Designing a helical minibinder against a pentatricopeptide repeat protein

Our target was a pentatricopeptide repeat-containing protein from Pentapetalae. The site was a mostly helical surface, with hydrophobic side chains across its middle, charged ones around them, and a loop at one side.

The target's sequence was this: MHARCGEMRFARKAIGLFMEMGEEGFEPDEMTLVSVLGACGDLGDLGLGRWVDWFVVDKKMEVNSYVGSALIDMYGKCGDLISARRVFDSMPNKDVVTWNAFITG

The binder began as this 88-residue design: SESIEELLEEMIEEMRKMLRKGKSPEQVMQHGKEEMKRLVKKMEDEKKSSEFVQNLKHIFKEFEKKPDPSSFNILLIFLFNLARFLMQ

The two are predicted to dock like this:
Amino acid sequence: MHARCGEMRFARKAIGLFMEMGEEGFEPDEMTLVSVLGACGDLGDLGLGRWVDWFVVDKKMEVNSYVGSALIDMYGKCGDLISARRVFDSMPNKDVVTWNAFITG
Amino acid sequence: SESIEELLEEMIEEMRKMLRKGKSPEQVMQHGKEEMKRLVKKMEDEKKSSEFVQNLKHIFKEFEKKPDPSSFNILLIFLFNLARFLMQ
């Protein structure tokens, strides 16, 4: 990604705030995690994307088509197609959005 | 006359400072609310994409309705949407 310096800085700073709020006990909802995963994919930040993946499992959050599709899309944009396939295979319900995220990844 | 980018950075850094100093959630959220309002107005004045600006205004209105801890989710959604828009 040929990111302009200021643009990467914004997403990185927003990620920093997100992490610090978590340290203060803030519990993100699924839509917040979808937004974080979108940023991870845009930045190519596979490390944070994997952390969100782990966080979802650790907190036993429901992996619905929105969170699952966001994970698949993030992994695809970061080039980790093995993890994208793993998430796809693990989802109990696969809708059009889930299939589109997997195909484009 | 700061740019949208500068306002976004200042908002994020000040909120992080407030968290590190142990400010109350209410104080952090009030600051975020004021800065979201400034950002939306700046984007309107600069005639940025009206569709995106309308989406941000909708998110901001939802933030105003819910001043409790769940408002952090709405604030983060606002910030990430704006940050991603600026990356385009």
């Amino acid at each position: 990604m040929h990111a302009r310096c200021g643009e990467m800085r914004f997403a990185r700073k927003a990620i920093g705030l997100f992490m610090e709020m978590g340290e203060e006990g803030f519990e993100p909802d699924e839509m917040t995690l979808v937004s974080v995963l979108g940023a991870c994919g845009d930045l190519g930040d596979l490390g944070l994307g994997r952390w969100v993946d782990w966080f979802v499992v650790d907190k036993k959050m429901e992996v619905n088509s929105y969170v699952g599709s966001a994970l698949i899309d993030m992994y695809g944009k970061c080039g980790d197609l093995i993890s994208a396939r793993r998430v796809f295979d693990s989802m109990p319900n696969k809708d059009v959005v889930t299939w589109n995220a997997f195909i484009t990844g | 006359s700061e740019s949208i980018e500068e306002l976004l950075e200042e908002m994020i850094e000040e909120m992080r400072k407030m968290l590190r100093k142990g400010k109350s959630p209410e104080q952090v959220m009030q600051h975020g609310k004021e800065e979201m309002k400034r950002l939306v107005k700046k984007m309107e004045d600069e005639k940025k994409s009206s569709e995106f600006v309308q989406n941000l205004k909708h998110i901001f209105k939802e933030f105003e309705k819910k001043p409790d801890p769940s408002s952090f989710n709405i604030l983060l959604i606002f910030l990430f949407n704006l940050a991603r828009f600026l990356m385009q």

In the starting complex, the binder's helix 1 lay along the target from F10 to E20, forming salt bridges with target R9, K13 and E20. Its helix 4 covered target F18, M21 and F26 and reached across to D42. The structures and binding outcomes were all computer predictions, and none was measured. Each design made one substitution in the current lead, the best sequence up to that point.

The first design changed E to G at position 5, in helix 1, and it ranked better than the start. The glutamate had rested against target F10, whereas glycine only grazed that ring, and binder M87 lost its contact with target E7. Since no contact was gained, the benefit may have come from removing a charged group from beside an aromatic side chain. The G5 design became the current lead.

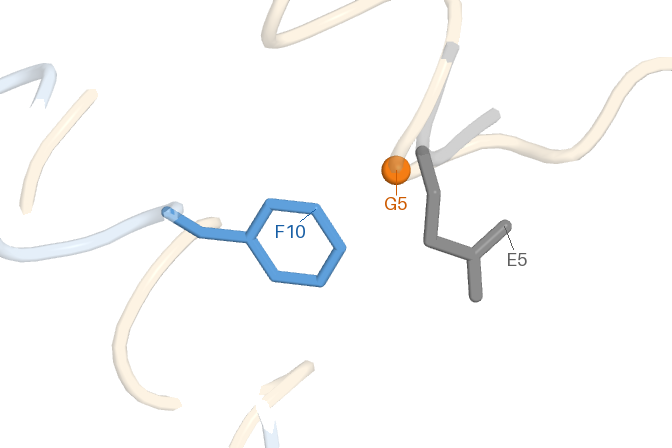
E to G at position 5 is shown beside target F10, with the old side chain gray, the new one orange and target residues blue. Only one of the repeated predictions is pictured each time, with dashes for its possible hydrogen bonds; some don't hold up in repeat predictions, and the text doesn't count them.

Next came I to Y at position 77, in helix 4, which scored below the current lead. Isoleucine had touched target M31 and T32. Tyrosine kept only M31, and binder A83 parted from target A11. A long aromatic side chain probably fitted this spot less well than a compact branched one, and I77 stayed.

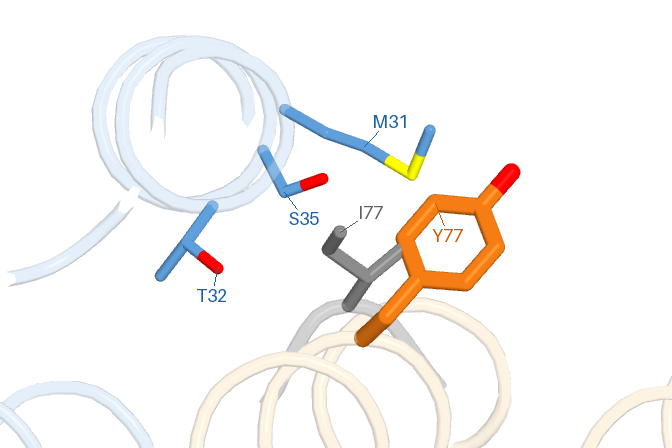
I to Y at position 77 is shown with target M31, T32 and S35.

Changing L to A at position 86, near the end of helix 4, was strongly disfavored by the calculation. Leucine had leaned on target F10, and alanine touched both F10 and E7, while binder L76 lost target L17. A smaller side chain buries less hydrophobic surface, but the contacts did not readily explain so large a drop. Leucine was retained.

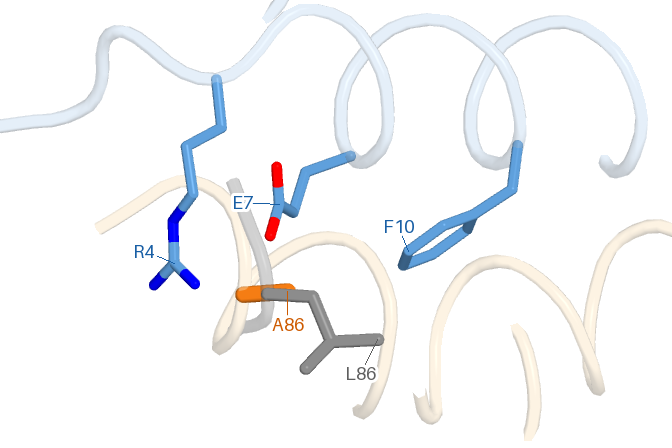
L to A at position 86 appears with target R4, E7 and F10.

The substitution of F to L at position 72, in helix 4, ranked far worse than the current lead. Phenylalanine had sat against target M21 and F26. The variant could not be placed reliably on the target, so there were no new contacts to compare, and the cause remained unclear. It was not carried forward.

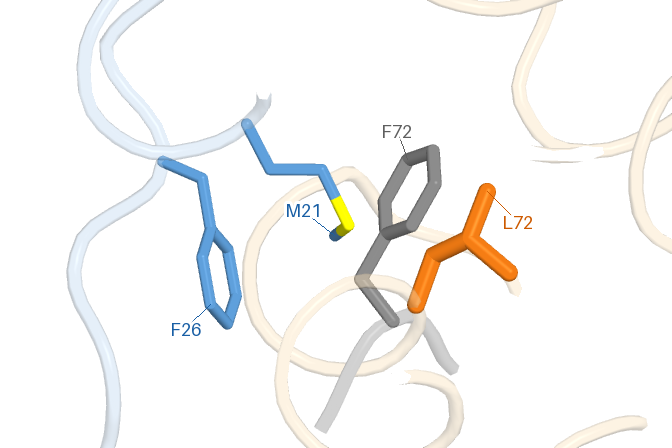
F to L at position 72 is laid onto the earlier design's pose, beside target M21 and F26.

At the same site, F to Q at position 72 scored about level with the current lead. Glutamine still met target M21 and F26. Elsewhere, binder I12 and L79 picked up target F10 and binder L19 picked up M21, while binder F80 lost target A39. An aromatic ring was apparently not essential here, but with no improvement, F72 stayed.

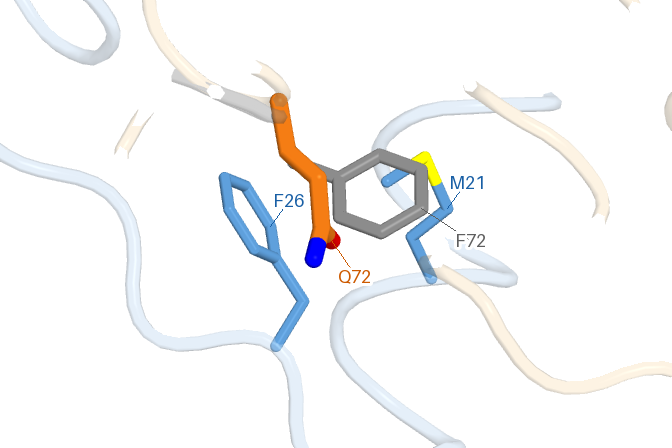
F to Q at position 72 is shown against target M21 and F26.

Another helix 4 substitution, L to M at position 79, was predicted to be harmless but brought no advantage. Leucine had only brushed target L17, and the longer, more flexible methionine settled against it. A fuller contact did not by itself make a better design, and the current lead kept L79.

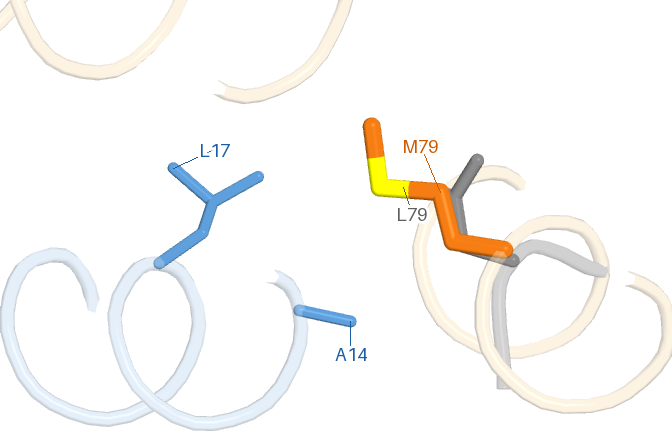
L to M at position 79 appears with target A14 and L17.

Back in helix 1, R to Y at position 16 scored far below the current lead. Arginine had run along target G16, L17 and E20 and formed a salt bridge with E20. The tyrosine design yielded no dependable bound structure. Arginine offers a hydrocarbon stem for packing and a positive tip for an acidic partner, so the loss of that combination was a plausible cause. R16 remained.

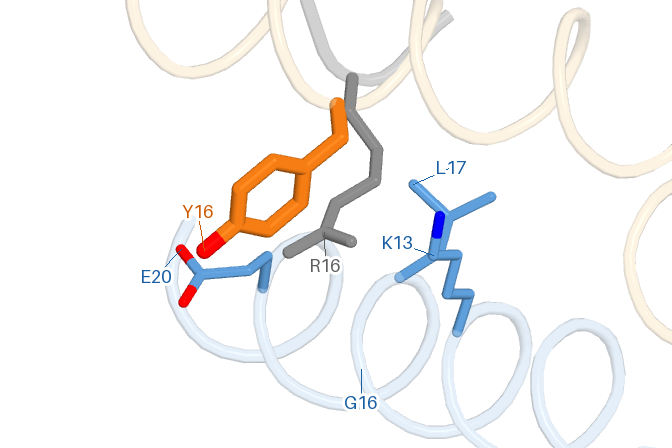
R to Y at position 16 is shown among target K13, G16, L17 and E20.

Then F to W at position 80, in helix 4, was predicted to be very harmful. Phenylalanine had occupied a largely hydrophobic pocket lined by target A14, I15, F18, S35, V36 and A39. With tryptophan, the binder's placement became uncertain. The larger ring system may have been too bulky for the pocket, and the design was dropped.

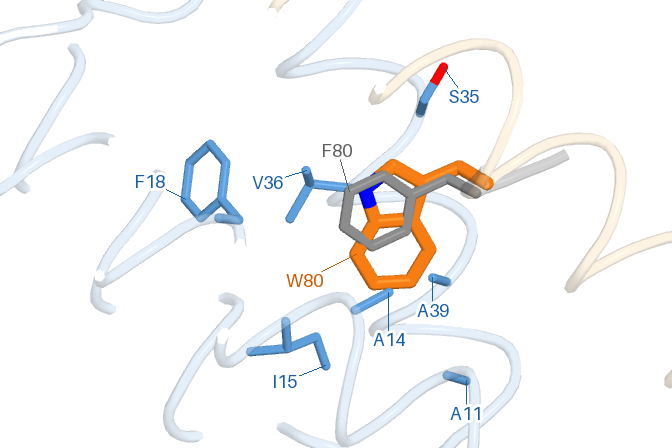
F to W at position 80 is shown among target A11, A14, I15, F18, S35, V36 and A39.

Changing F to N at position 80 also ranked far worse and gave no trustworthy complex. Asparagine is smaller and polar, so it would presumably have left the phenylalanine's pocket partly empty while setting an amide among mostly nonpolar neighbors. The current lead was unchanged.

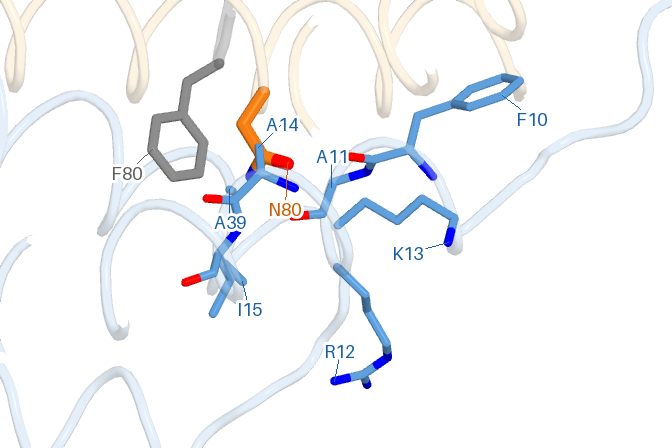
F to N at position 80 is laid onto the earlier design's pose, near target residues including A11, A14, I15 and A39.

One helical turn away, L to I at position 76 was disfavored by the calculation. Leucine had reached target L17, F18, M21, F26 and T32, and isoleucine held only F18 and T32. New contacts from binder L19, P25 and F72, to target M21, F26 and E27 respectively, did not compensate. Isoleucine has the same atoms as leucine but branches nearer the backbone, which suggested that shape mattered here. L76 was kept.

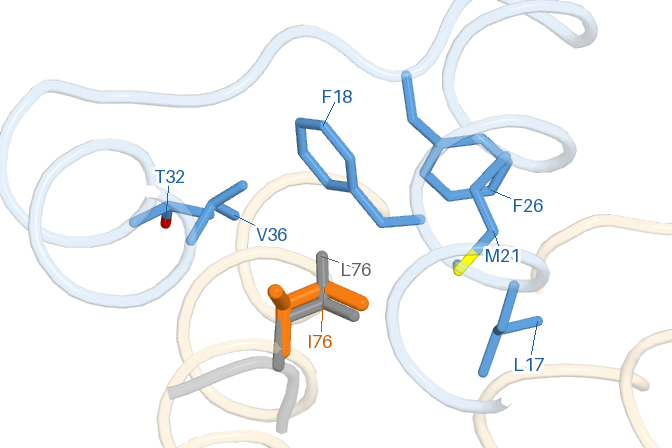
L to I at position 76 appears with target L17, F18, M21, F26, T32 and V36.

The design with F to S at position 80 scored far below the current lead. It had no reliable arrangement on the target, and a small hydroxyl side chain could hardly have spanned the space between target A14, F18 and V36. Taken with tryptophan and asparagine, it suggested a pocket selective for both size and hydrophobicity. Phenylalanine stayed.

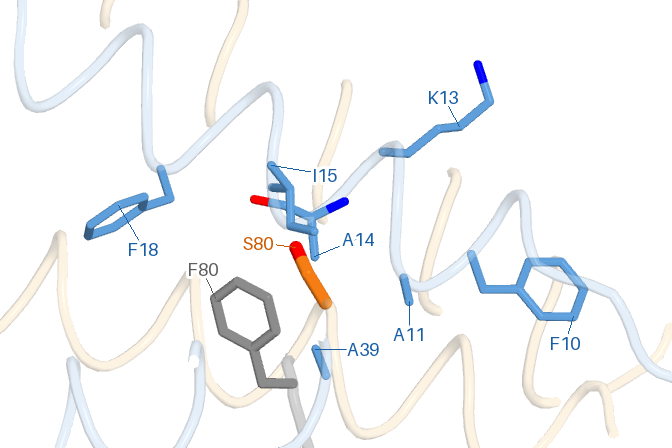
F to S at position 80 is laid onto the earlier design's pose, near target residues including A14, I15, F18 and A39.

In helix 1, L to Y at position 19 ranked worse. Leucine had lain just within reach of target L17 and M21, and tyrosine pressed against both, but binder L76 lost its own contact with L17. The ring may have gained its place at the expense of the packing made by helix 4. The substitution was set aside.

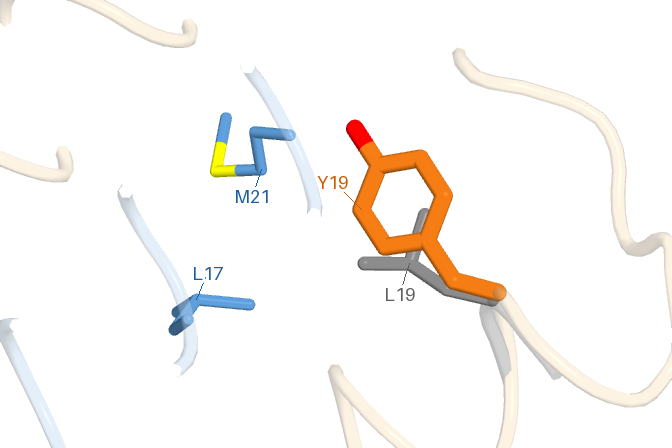
L to Y at position 19 is shown beside target L17 and M21.

Changing F to V at position 85, in helix 4, was strongly disfavored. Phenylalanine had made no consistent contact with the target, yet the valine design could not be positioned with confidence. Interface contacts therefore offered no explanation. The ring might have supported the binder's own fold, and valine is also a relatively poor helix former. F85 was retained.

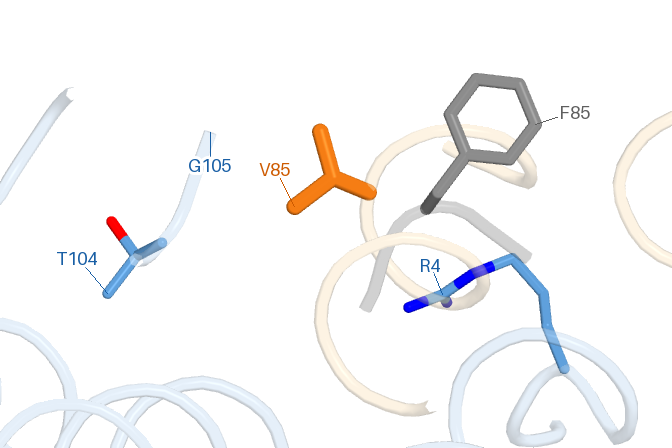
F to V at position 85 appears with target R4, T104 and G105.

The substitution of G to L at position 5, in helix 1, scored above the current lead. Where glycine had scarcely reached target F10, leucine packed against it. Binder I12 and L79 also gained F10, and binder L19 gained target M21. In exchange, packing was lost between binder E9 and target R9, binder F80 and target A39, and binder L86 and target F10. Leucine probably gave the ring a nonpolar partner without bringing back glutamate's charge, and it suits a helix better than glycine does. The L5 design became the current lead.

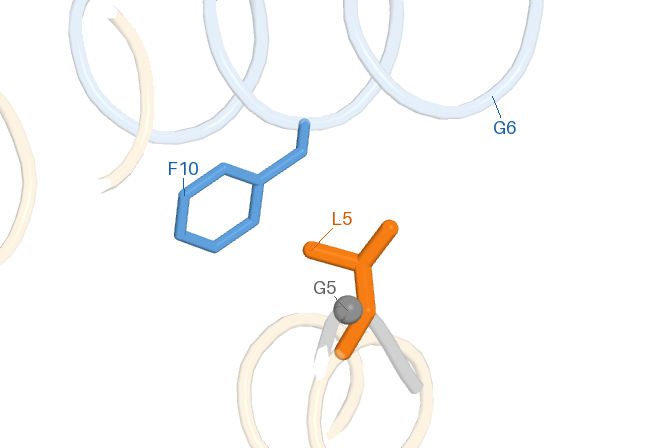
G to L at position 5 is shown with target G6 and F10.

In helix 2, K to R at position 42 was predicted to be harmful. Neither side chain made lasting contact with the target, and both carry a positive charge, so the interface did not account for the result. K42 stayed.

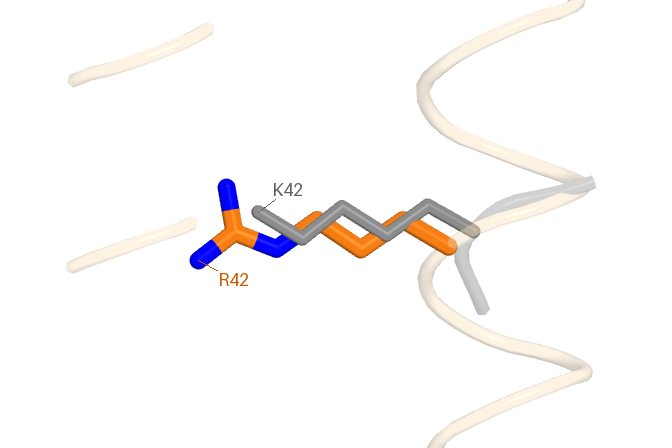
K to R at position 42 is shown with no target residue close enough to be drawn.

Changing I to L at position 12, in helix 1, ranked far worse than the current lead. Both side chains touched target F10, K13, A14 and L17, and binder L5 even gained target G6. The contacts left the drop unexplained, although isoleucine's branching may have matched this stretch of target helix more closely. I12 was kept.

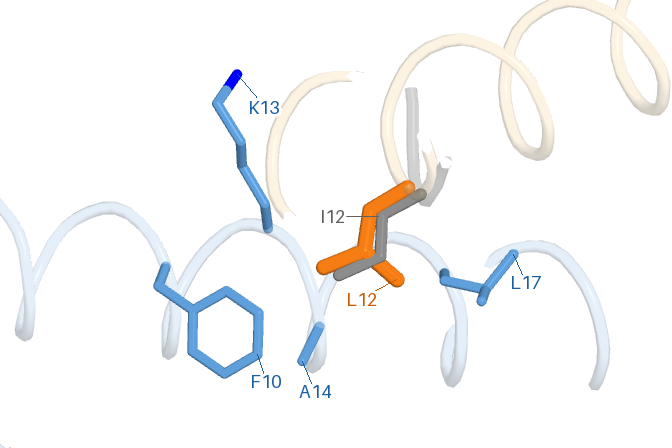
I to L at position 12 appears among target F10, K13, A14 and L17.

The substitution of F to L at position 72, now made with leucine at position 5, ranked about the same as the current lead. L72 preserved the contacts with target M21 and F26, binder P25 and V28 gained M21, and binder F80 regained target A39. The same substitution had scored far worse in the G5 design, so that drop may have reflected the surrounding sequence or uncertainty in the prediction. With no gain, F72 remained.

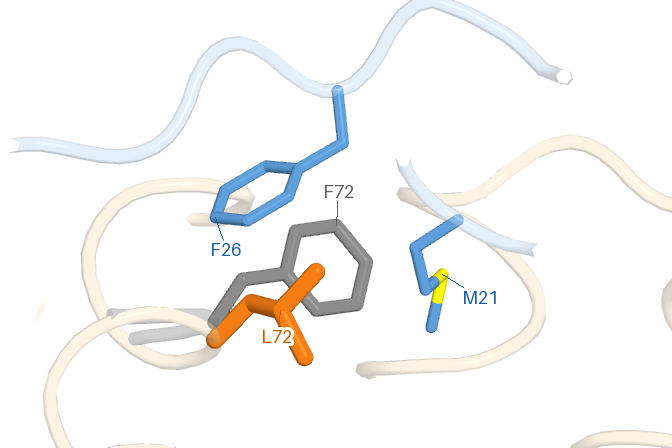
F to L at position 72 is shown next to target M21 and F26.

The best design overall differed from the start only by E to L at position 5, reached by way of glycine. It ranked far better than the start, and its interface was predicted with confidence.

Its sequence was this: SESILELLEEMIEEMRKMLRKGKSPEQVMQHGKEEMKRLVKKMEDEKKSSEFVQNLKHIFKEFEKKPDPSSFNILLIFLFNLARFLMQ

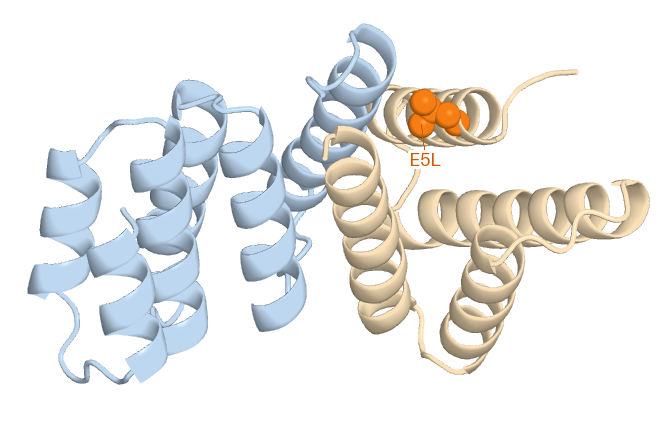
The whole final complex is shown with the target pale blue, the binder pale orange and the side chain that differs from the start as orange spheres.

So what did this target want from a binder? On helix 1, the predictions favored nonpolar cover for target F10, with leucine at position 5 ranking above glycine and glycine above glutamate. They favored isoleucine over leucine at position 12, and arginine over tyrosine at position 16, opposite target E20. Binder E9, E13 and R20 supplied further modelled salt bridges, though these were never varied.

On helix 4, the predictions favored phenylalanine at position 80 in the hydrophobic pocket, leucine at 76, isoleucine at 77 and leucine at 86, along with phenylalanine at 85 despite its lack of steady target contact. Position 79 accepted methionine, and position 72 accepted glutamine and, in one of two settings, leucine. The changes to avoid were a larger ring or a small polar side chain at 80, tyrosine at 16, 19 or 77, and smaller side chains at 85 or 86. Even conservative swaps at 12, 42 and 76 were disfavored, so chemical similarity alone was no assurance that predicted binding would hold.